Student: What is the target, and where does the binder sit?

Tutor: It is the catalytic subunit of molybdopterin synthase from a Phycisphaerae bacterium. The site spans parts of two helices and neighbouring strands and loops. Nothing here is measured: every structure and effect on binding is a model's prediction.

Student: The target sequence is: MAARGGNPRAETVGASSMSRELNVDTQRGYHELMEDAHERFDVQLTDGPVPDARIAHAAGGGICTFEGVTRPESHPEHGPLRSLEYEAYRPMAHRMMAELATAAADRWPCHSIIIHHSIGEVPVGERSVFIGVDCDHRADAFEACRWLIDTLKERVPIWKRERWEGGSTWVEGERIATGAS

The starting 75-residue minibinder is: MSDFIEPAIKLPKAENVIEYFVSEYPDLEEELREALAKNEDGIFRIKLEFDDDGEVRAITLRLPDGTENRFELEK

The predicted pose of the binder on its target:
């Protein structure tokens, strides 16, 4: 559940599903007032590059992760790529990402799911998205992870602007300028 | 504050934006869905206006024929 009036992320520490292990990183995933199902999902929009993340306390035998990284590229008119900049209306994007986690868990029996995405600037070489899934078997983990990244890119309205040495362009809805003024 | 997100948006992302605002503001459902349905190629320019708390207070859809439909959102 994404909060709509502001983000009520205050301190709702991931009710660290754990457990009696007190040092289980008090994973803080943002979770509403749900039962335990939502504590298995760690869905975040992060300012700048996504920090390292991992599935803690895996319950299944198959973990699959995906990282998206800003690749070096050169534009014929604007020169080398410097960074990608992501924009979104955060409450909307967060809710849609959380809905994807729920949908994946309904379709594949995942024990936990991480979806982190950057907002703001992500320089070349830095990570803009991390997806992790923990399932009993590797086939489910591969399928869920692939579906999550593909569907996130297809359905969640996060806009991407390319910042080149010679200018900037929006990726969705606008073509990269071809040097024409 | 920040005035809006300017880039054109395509299906299915445009549908998802509309569905989000329909779920938050049910009284606007008919108007929002009519605006979406009138766009045959599925490309929009969407502007979001924000209040001081960072919440969206208005959404404007600009259709390819130049029509702009602005919907004020309350609360």
């Amino acid at each position: 559940m994404a909060a709509r009036g502001g983000n009520p992320r205050a301190e709702t520490v991931g009710a660290s599903s754990m457990s009696r292990e007190l040092n289980v990183d008090t994973q803080r995933g943002y979770h509403e007032l749900m039962e335990d199902a939502h504590e298995r999902f760690d869905v975040q929009l992060t300012d700048g590059p996504v920090p390292d993340a991992r599935i803690a306390h895996a319950a299944g035998g198959g973990i699959c992760t995906f990282e998206g990284v800003t690749r070096p590229e050169s534009h014929p008119e604007h020169g080398p790529l410097r960074s990608l900049e992501y924009e979104a209306y955060r409450p909307m994007a967060h809710r849609m990402m959380a809905e994807l986690a729920t949908a994946a868990a309904d379709r594949w029996p995942c024990h936990s799911i991480i979806i982190h995405h950057s907002i703001g600037e992500v320089p070349v070489g830095e990570r803009s998205v991390f997806i992790g899934v923990d399932c009993d078997h590797r086939a489910d983990a591969f399928e869920a992870c692939r579906w999550l990244i593909d569907t996130l890119k297809e359905r969640v309205p996060i806009w991407k602007r390319e910042r080149w040495e010679g200018g900037s362009t929006w990726v969705e809805g606008e073509r990269i300028a071809t040097g024409a003024s | 504050m920040s005035d809006f997100i300017e880039p054109a948006i395509k299906l299915p992302k445009a549908e998802n934006v509309i569905e989000y605002f329909v779920s938050e503001y049910p009284d606007l459902e008919e108007e929002l869905r009519e605006a979406l349905a009138k766009n045959e190629d599925g490309i929009f320019r969407i502007k979001l206006e924000f209040d001081d708390d960072g919440e969206v207070r208005a959404i404007t859809l600009r259709l390819p024929d130049g029509t702009e439909n602005r919907f004020e959102l309350e609360k």

Is the binder's Glu24Lys+Arg45Lys mutant worse at binding than the start?

Tutor: Yes, it is predicted to be far worse, with no reliable pose. Glu24 in the binder's helix forms a salt bridge with target Arg95, and Arg45 on its second strand with target Glu174. Both may be disturbed, so neither swap takes sole blame.

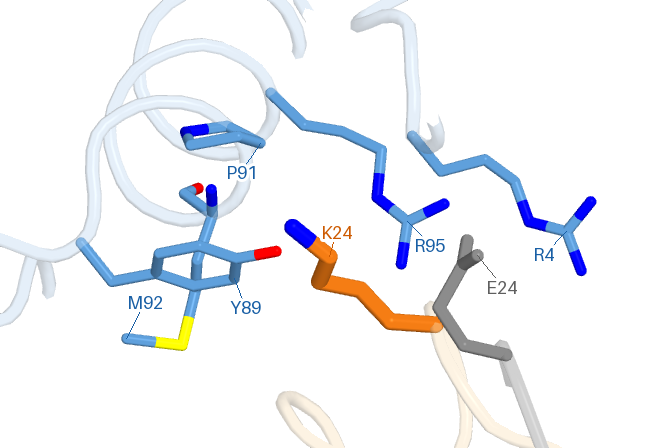
Glu24Lys near target Arg95, with old side chains gray, new ones orange and target residues blue. These views use one predicted model apiece and draw its polar contacts as dashes; only those that persist from model to model count as bonds in the text.

Student: Does Tyr20Trp weaken binding?

Tutor: Yes, the prediction is weaker, and placement becomes uncertain. Helical Tyr20 nestles against the target's Tyr89, Pro91, Met92 and Arg95, where tryptophan's larger ring may fit poorly.

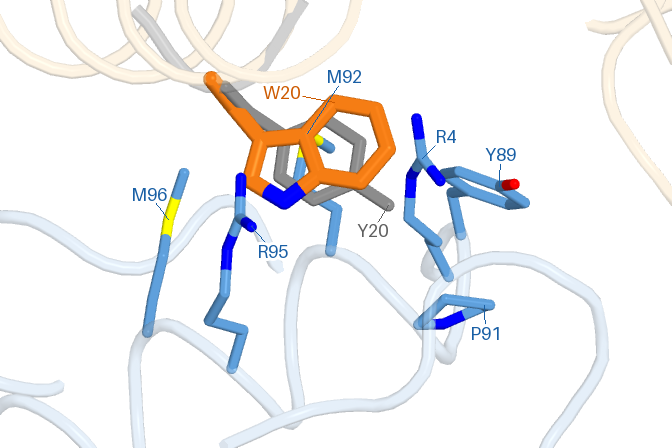
Tyr20Trp beside target Tyr89, Pro91, Met92 and Arg95.

Student: Could Glu24Arg give a tighter hold?

Tutor: No, a much looser one is predicted, without a dependable pose. A positive side chain replaces the partner of target Arg95, and this design apparently cannot spare that pairing.

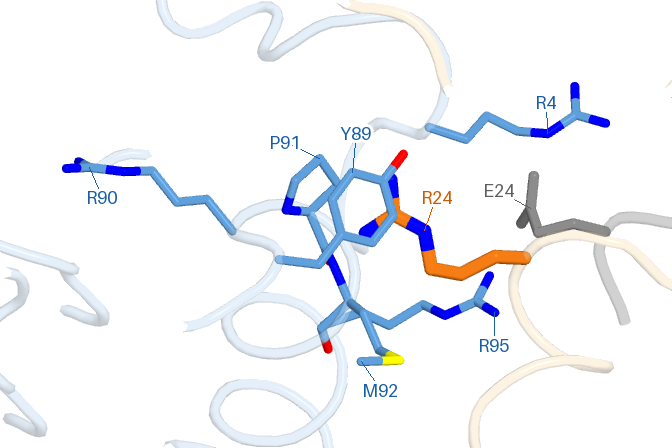
Glu24Arg near target Arg95.

Student: Does the Asn16Ser mutant hold on more tightly?

Tutor: Seemingly yes, by prediction, and it becomes the incumbent. Like asparagine, this helical serine touches target Met96 and hydrogen-bonds to the backbone of target Arg155. Its smaller size may let the binder settle differently: the pose shifts, Lys13 gains a hydrogen bond to target Ile158's backbone, and Ala8 stops packing against target Gly173.

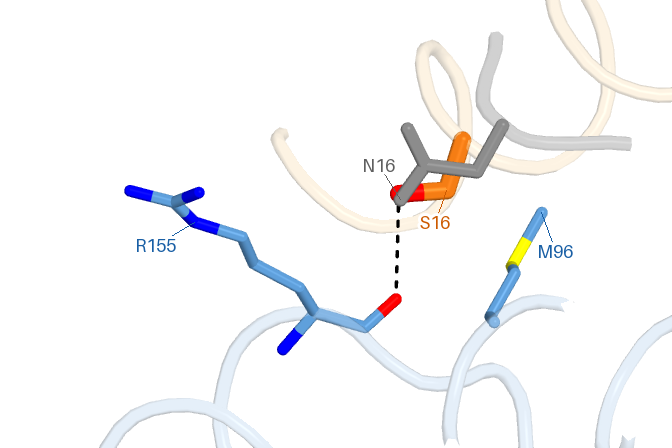
Asn16Ser with target Met96 and Arg155.

Student: How would binding shift with Ser2Glu+Pro12Met+Glu55Arg?

Tutor: It would likely weaken sharply, with no convincing pose predicted. Helical Pro12 rests on the target's Glu154 and Arg155, loop residue Glu55 hydrogen-bonds to target Tyr89, and Ser2 is peripheral. Losing proline's rigidity or that bond could matter.

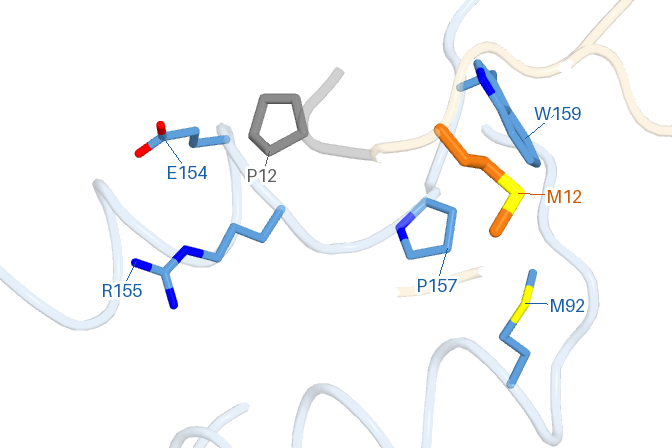
Pro12Met near target Glu154 and Arg155.

Student: Is Phe4Gln+Pro12Tyr an upgrade or a downgrade?

Tutor: A large predicted downgrade. Position 4, on the first strand, loses a faint contact with target Ile176. Tyr12 leaves proline's partners for the target's Pro157 and Trp159 in a different pose, perhaps because it is too bulky for the old spot.

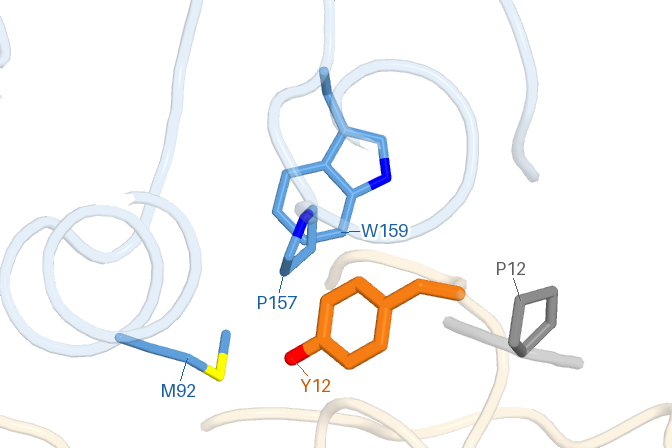
Pro12Tyr with target Pro157 and Trp159.

Student: Is Ser16Lys+Arg62Phe worse than the incumbent?

Tutor: Yes, it is predicted worse. The pose shifts, and Lys16 touches the target's Met96 and Arg155 without serine's hydrogen bond, a plausible cost. Position 62, on the third strand, loses only a glancing contact with target Ile176.

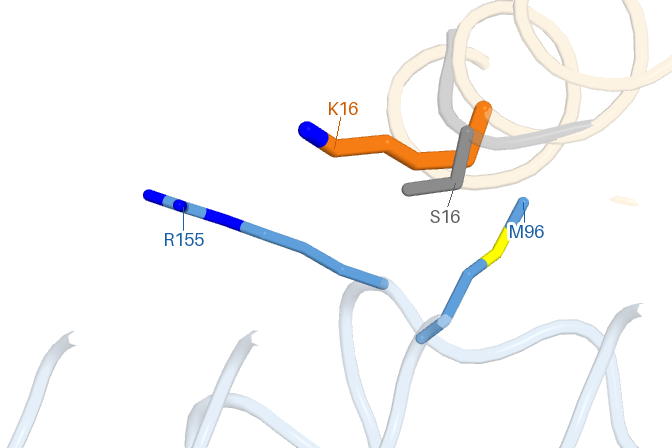
Ser16Lys with target Met96 and Arg155.

Student: Does Lys13Arg+Ser16Phe+Tyr20Phe weaken binding?

Tutor: Yes, severely in the model, which cannot place it reliably. Lys13 lies along target residues 154 to 157, bonding to Ile158's backbone and pairing with Glu172. Arginine keeps the charge but changes the geometry, while both phenylalanines remove hydroxyls from the helix. Their effects cannot be separated.

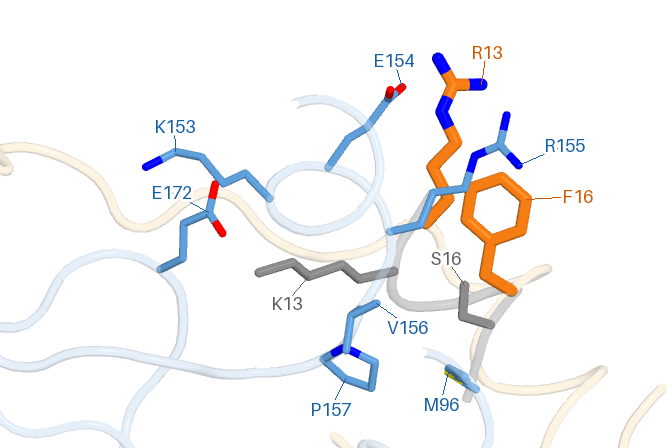
Lys13Arg and Ser16Phe near target Met96, Arg155 and Glu172.

Student: Could Ile5Met+Lys13Tyr+Val17Gly tighten the hold?

Tutor: No, the predicted hold is far looser and the pose unresolved. Tyrosine cannot make Lys13's salt bridge. Glycine removes Val17's packing against the target's Met92 and Pro157 and may destabilize the helix. Ile5, on the first strand, only brushes the target.

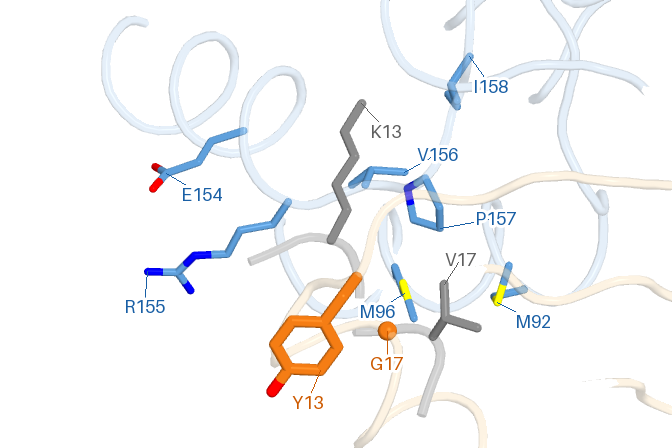
Lys13Tyr and Val17Gly near target Met92, Pro157 and Ile158.

Student: Does Pro7Ala+Lys10Ser hold on more tightly?

Tutor: Seemingly yes, in the prediction, making it the incumbent. Ala7 keeps proline's contact with target Trp159, and loop position 10, previously without a steady partner, grazes target Glu154. The pose shifts, bringing Phe4 against target Ala177. Alanine may suit the strand better, though either swap could be responsible.

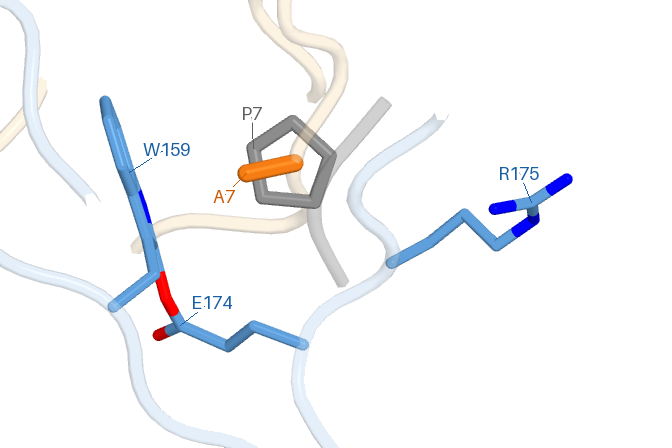
Pro7Ala beside target Trp159.

Student: How would binding shift with Ser16Ile+Ser23Leu?

Tutor: It is expected to weaken greatly. Both helical serines lose hydrogen bonds, to target Arg155's backbone and target Arg95 respectively, which hydrocarbon side chains cannot replace. In the shifted pose, Leu48 also leaves target Tyr89.

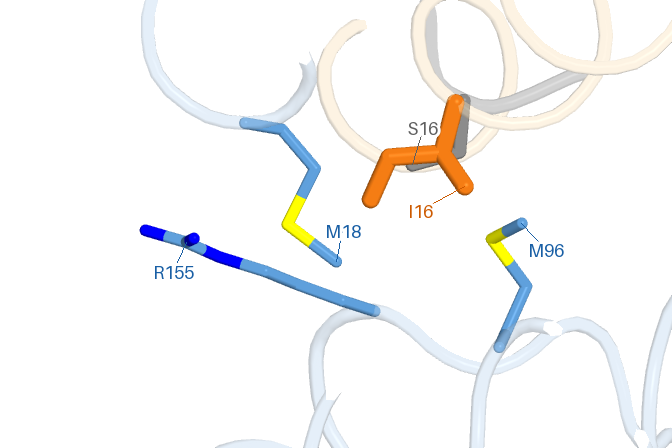
Ser16Ile with target Met96 and Arg155.

Student: Is Glu6Asp+Val17Lys an upgrade or a downgrade?

Tutor: A steep predicted downgrade, with no trustworthy pose. Glu6, on the first strand, merely skims the target's Arg175 and Ile176. The likelier cause is a charge replacing valine against the target's nonpolar Met92 and Pro157.

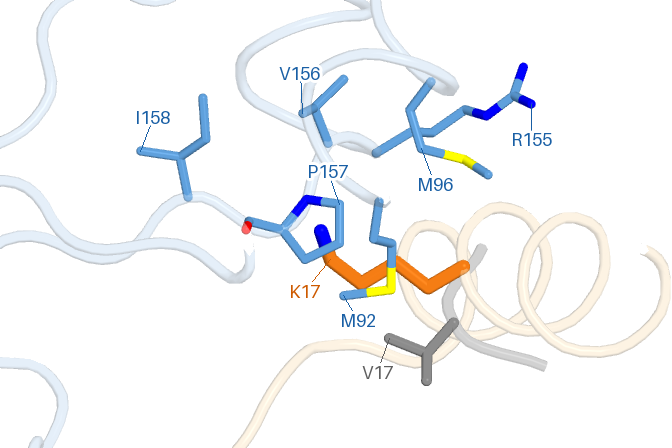
Val17Lys near target Met92 and Pro157.

Student: Is Ile5Leu+Phe50Leu worse than the incumbent?

Tutor: No, it is predicted better and takes over. Leu5 packs against target Tyr89, which isoleucine hardly reaches, while Leu50 on the second strand keeps phenylalanine's contact with that ring. Together, the leucines may fit around it more snugly.

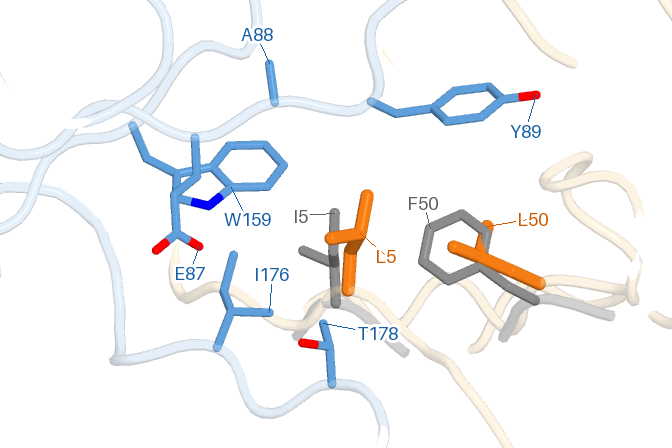
Ile5Leu and Phe50Leu around target Tyr89.

Student: Does Ala8Pro+Ile59Leu+Leu63Ala weaken binding?

Tutor: No, it strengthens predicted binding and becomes the incumbent. On the first strand, Pro8 trades alanine's backbone hydrogen bond with target Gly173 for packing against Gly173 and Trp170. Leu5 gains target Trp159, Ala7 target Trp170, and Ile43 target Gly173, while Phe21 leaves target Tyr89. The added packing may explain it, but the third-strand swaps, despite lacking steady target contacts, could contribute.

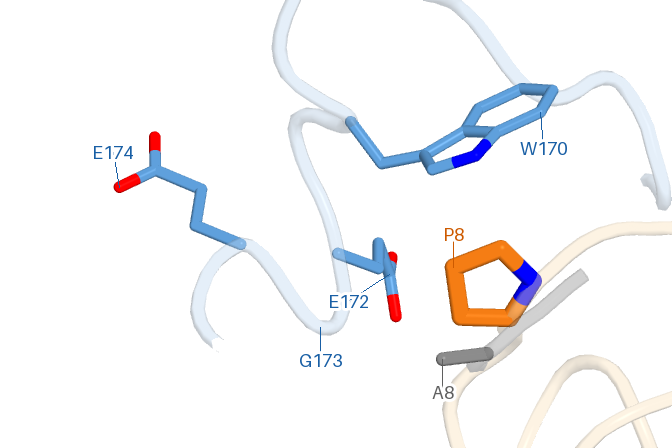
Ala8Pro with target Trp170 and Gly173.

Student: Could Glu6Lys+Ala7Ile tighten the hold?

Tutor: No, a far looser hold is predicted. Position 6 loses its light touch on target Trp170. Ile7 keeps both target tryptophans, but its bulk may displace the binder: Leu5 loses the target's Tyr89 and Trp159, and Glu15 its salt bridge with target Arg155, despite new packing elsewhere on Trp159.

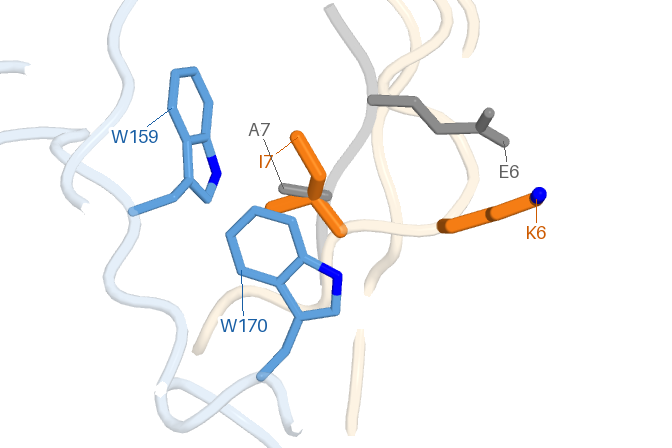
Glu6Lys and Ala7Ile by target Trp159 and Trp170.

Student: Does Glu24Arg on this incumbent hold on more tightly?

Tutor: Seemingly not; its predicted grip stays similar, and the incumbent remains. The salt bridge with target Arg95 disappears, Arg24 finds no lasting partner, and Ile46 gains contact with target Trp159. This swap is very costly in the starting design, so the remodelled interface perhaps depends less on that bridge.

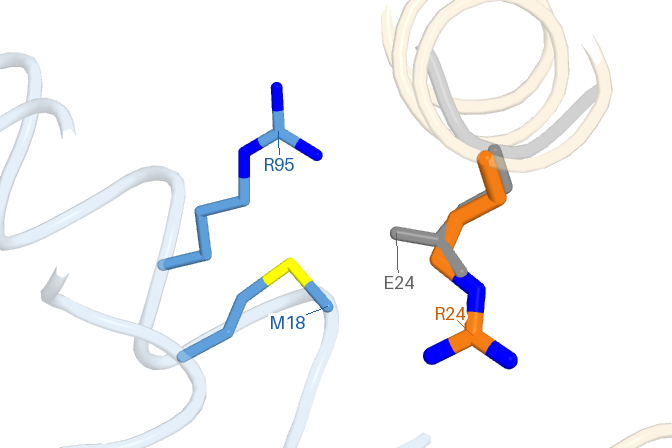
Glu24Arg near target Arg95.

Student: How would binding shift with Glu55Leu+Val56Met?

Tutor: The model expects it to weaken greatly. Loop position 55 still grazes target Tyr89, and Met56 keeps valine's packing there while adding a backbone hydrogen bond. Lys13 loses its salt bridge with target Glu172 and Ile43 leaves target Gly173, but the local contacts do not explain the drop.

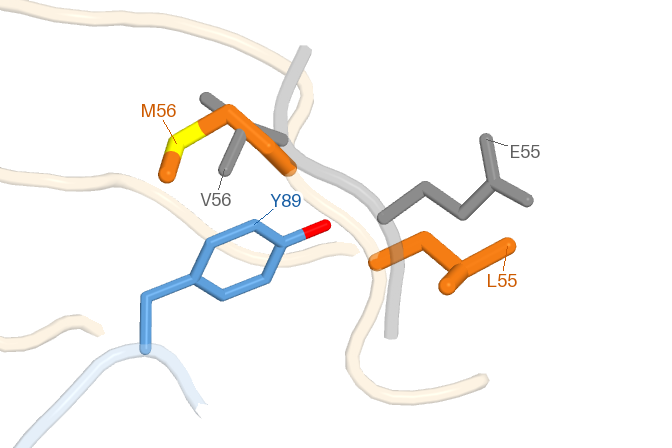
Glu55Leu and Val56Met beside target Tyr89.

Student: Which design is best overall?

Tutor: The one carrying Ile5Leu+Pro7Ala+Ala8Pro+Lys10Ser+Asn16Ser+Phe50Leu+Ile59Leu+Leu63Ala. It is predicted to bind far better than the start, with a confidently modelled interface.

Its sequence is: MSDFLEAPISLPKAESVIEYFVSEYPDLEEELREALAKNEDGIFRIKLELDDDGEVRALTLRAPDGTENRFELEK

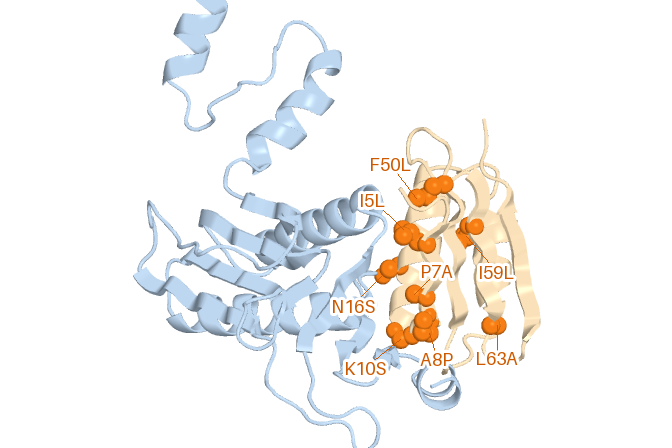
The final complex, target pale blue and binder pale orange, with changed side chains as orange spheres.

Student: What does this target want from a binder?

Tutor: The predictions favor aliphatic side chains around its Tyr89, supplied by binder Leu5, Leu48, Leu50 and Val56, and compact Ala7 and Pro8 against its Trp159 and Trp170 surface.

Along the binder's helix, they favor Pro12 against target Glu154 and Arg155, Lys13 reaching target Ile158 and Glu172, and a small hydrogen-bonding Ser16 at target Arg155's backbone. Nonpolar Val17 covers target Met92 and Pro157, Tyr20 lies against target Tyr89 and Pro91, and Ser23 and Glu24 engage target Arg95, although Glu24 appears dispensable in the final design.

They argue against tryptophan at binder position 20, extra bulk at 7, 12 or 16, charge or glycine at 17, and replacing Lys13. Apart from the tryptophan, those warnings come from combined swaps and are less certain.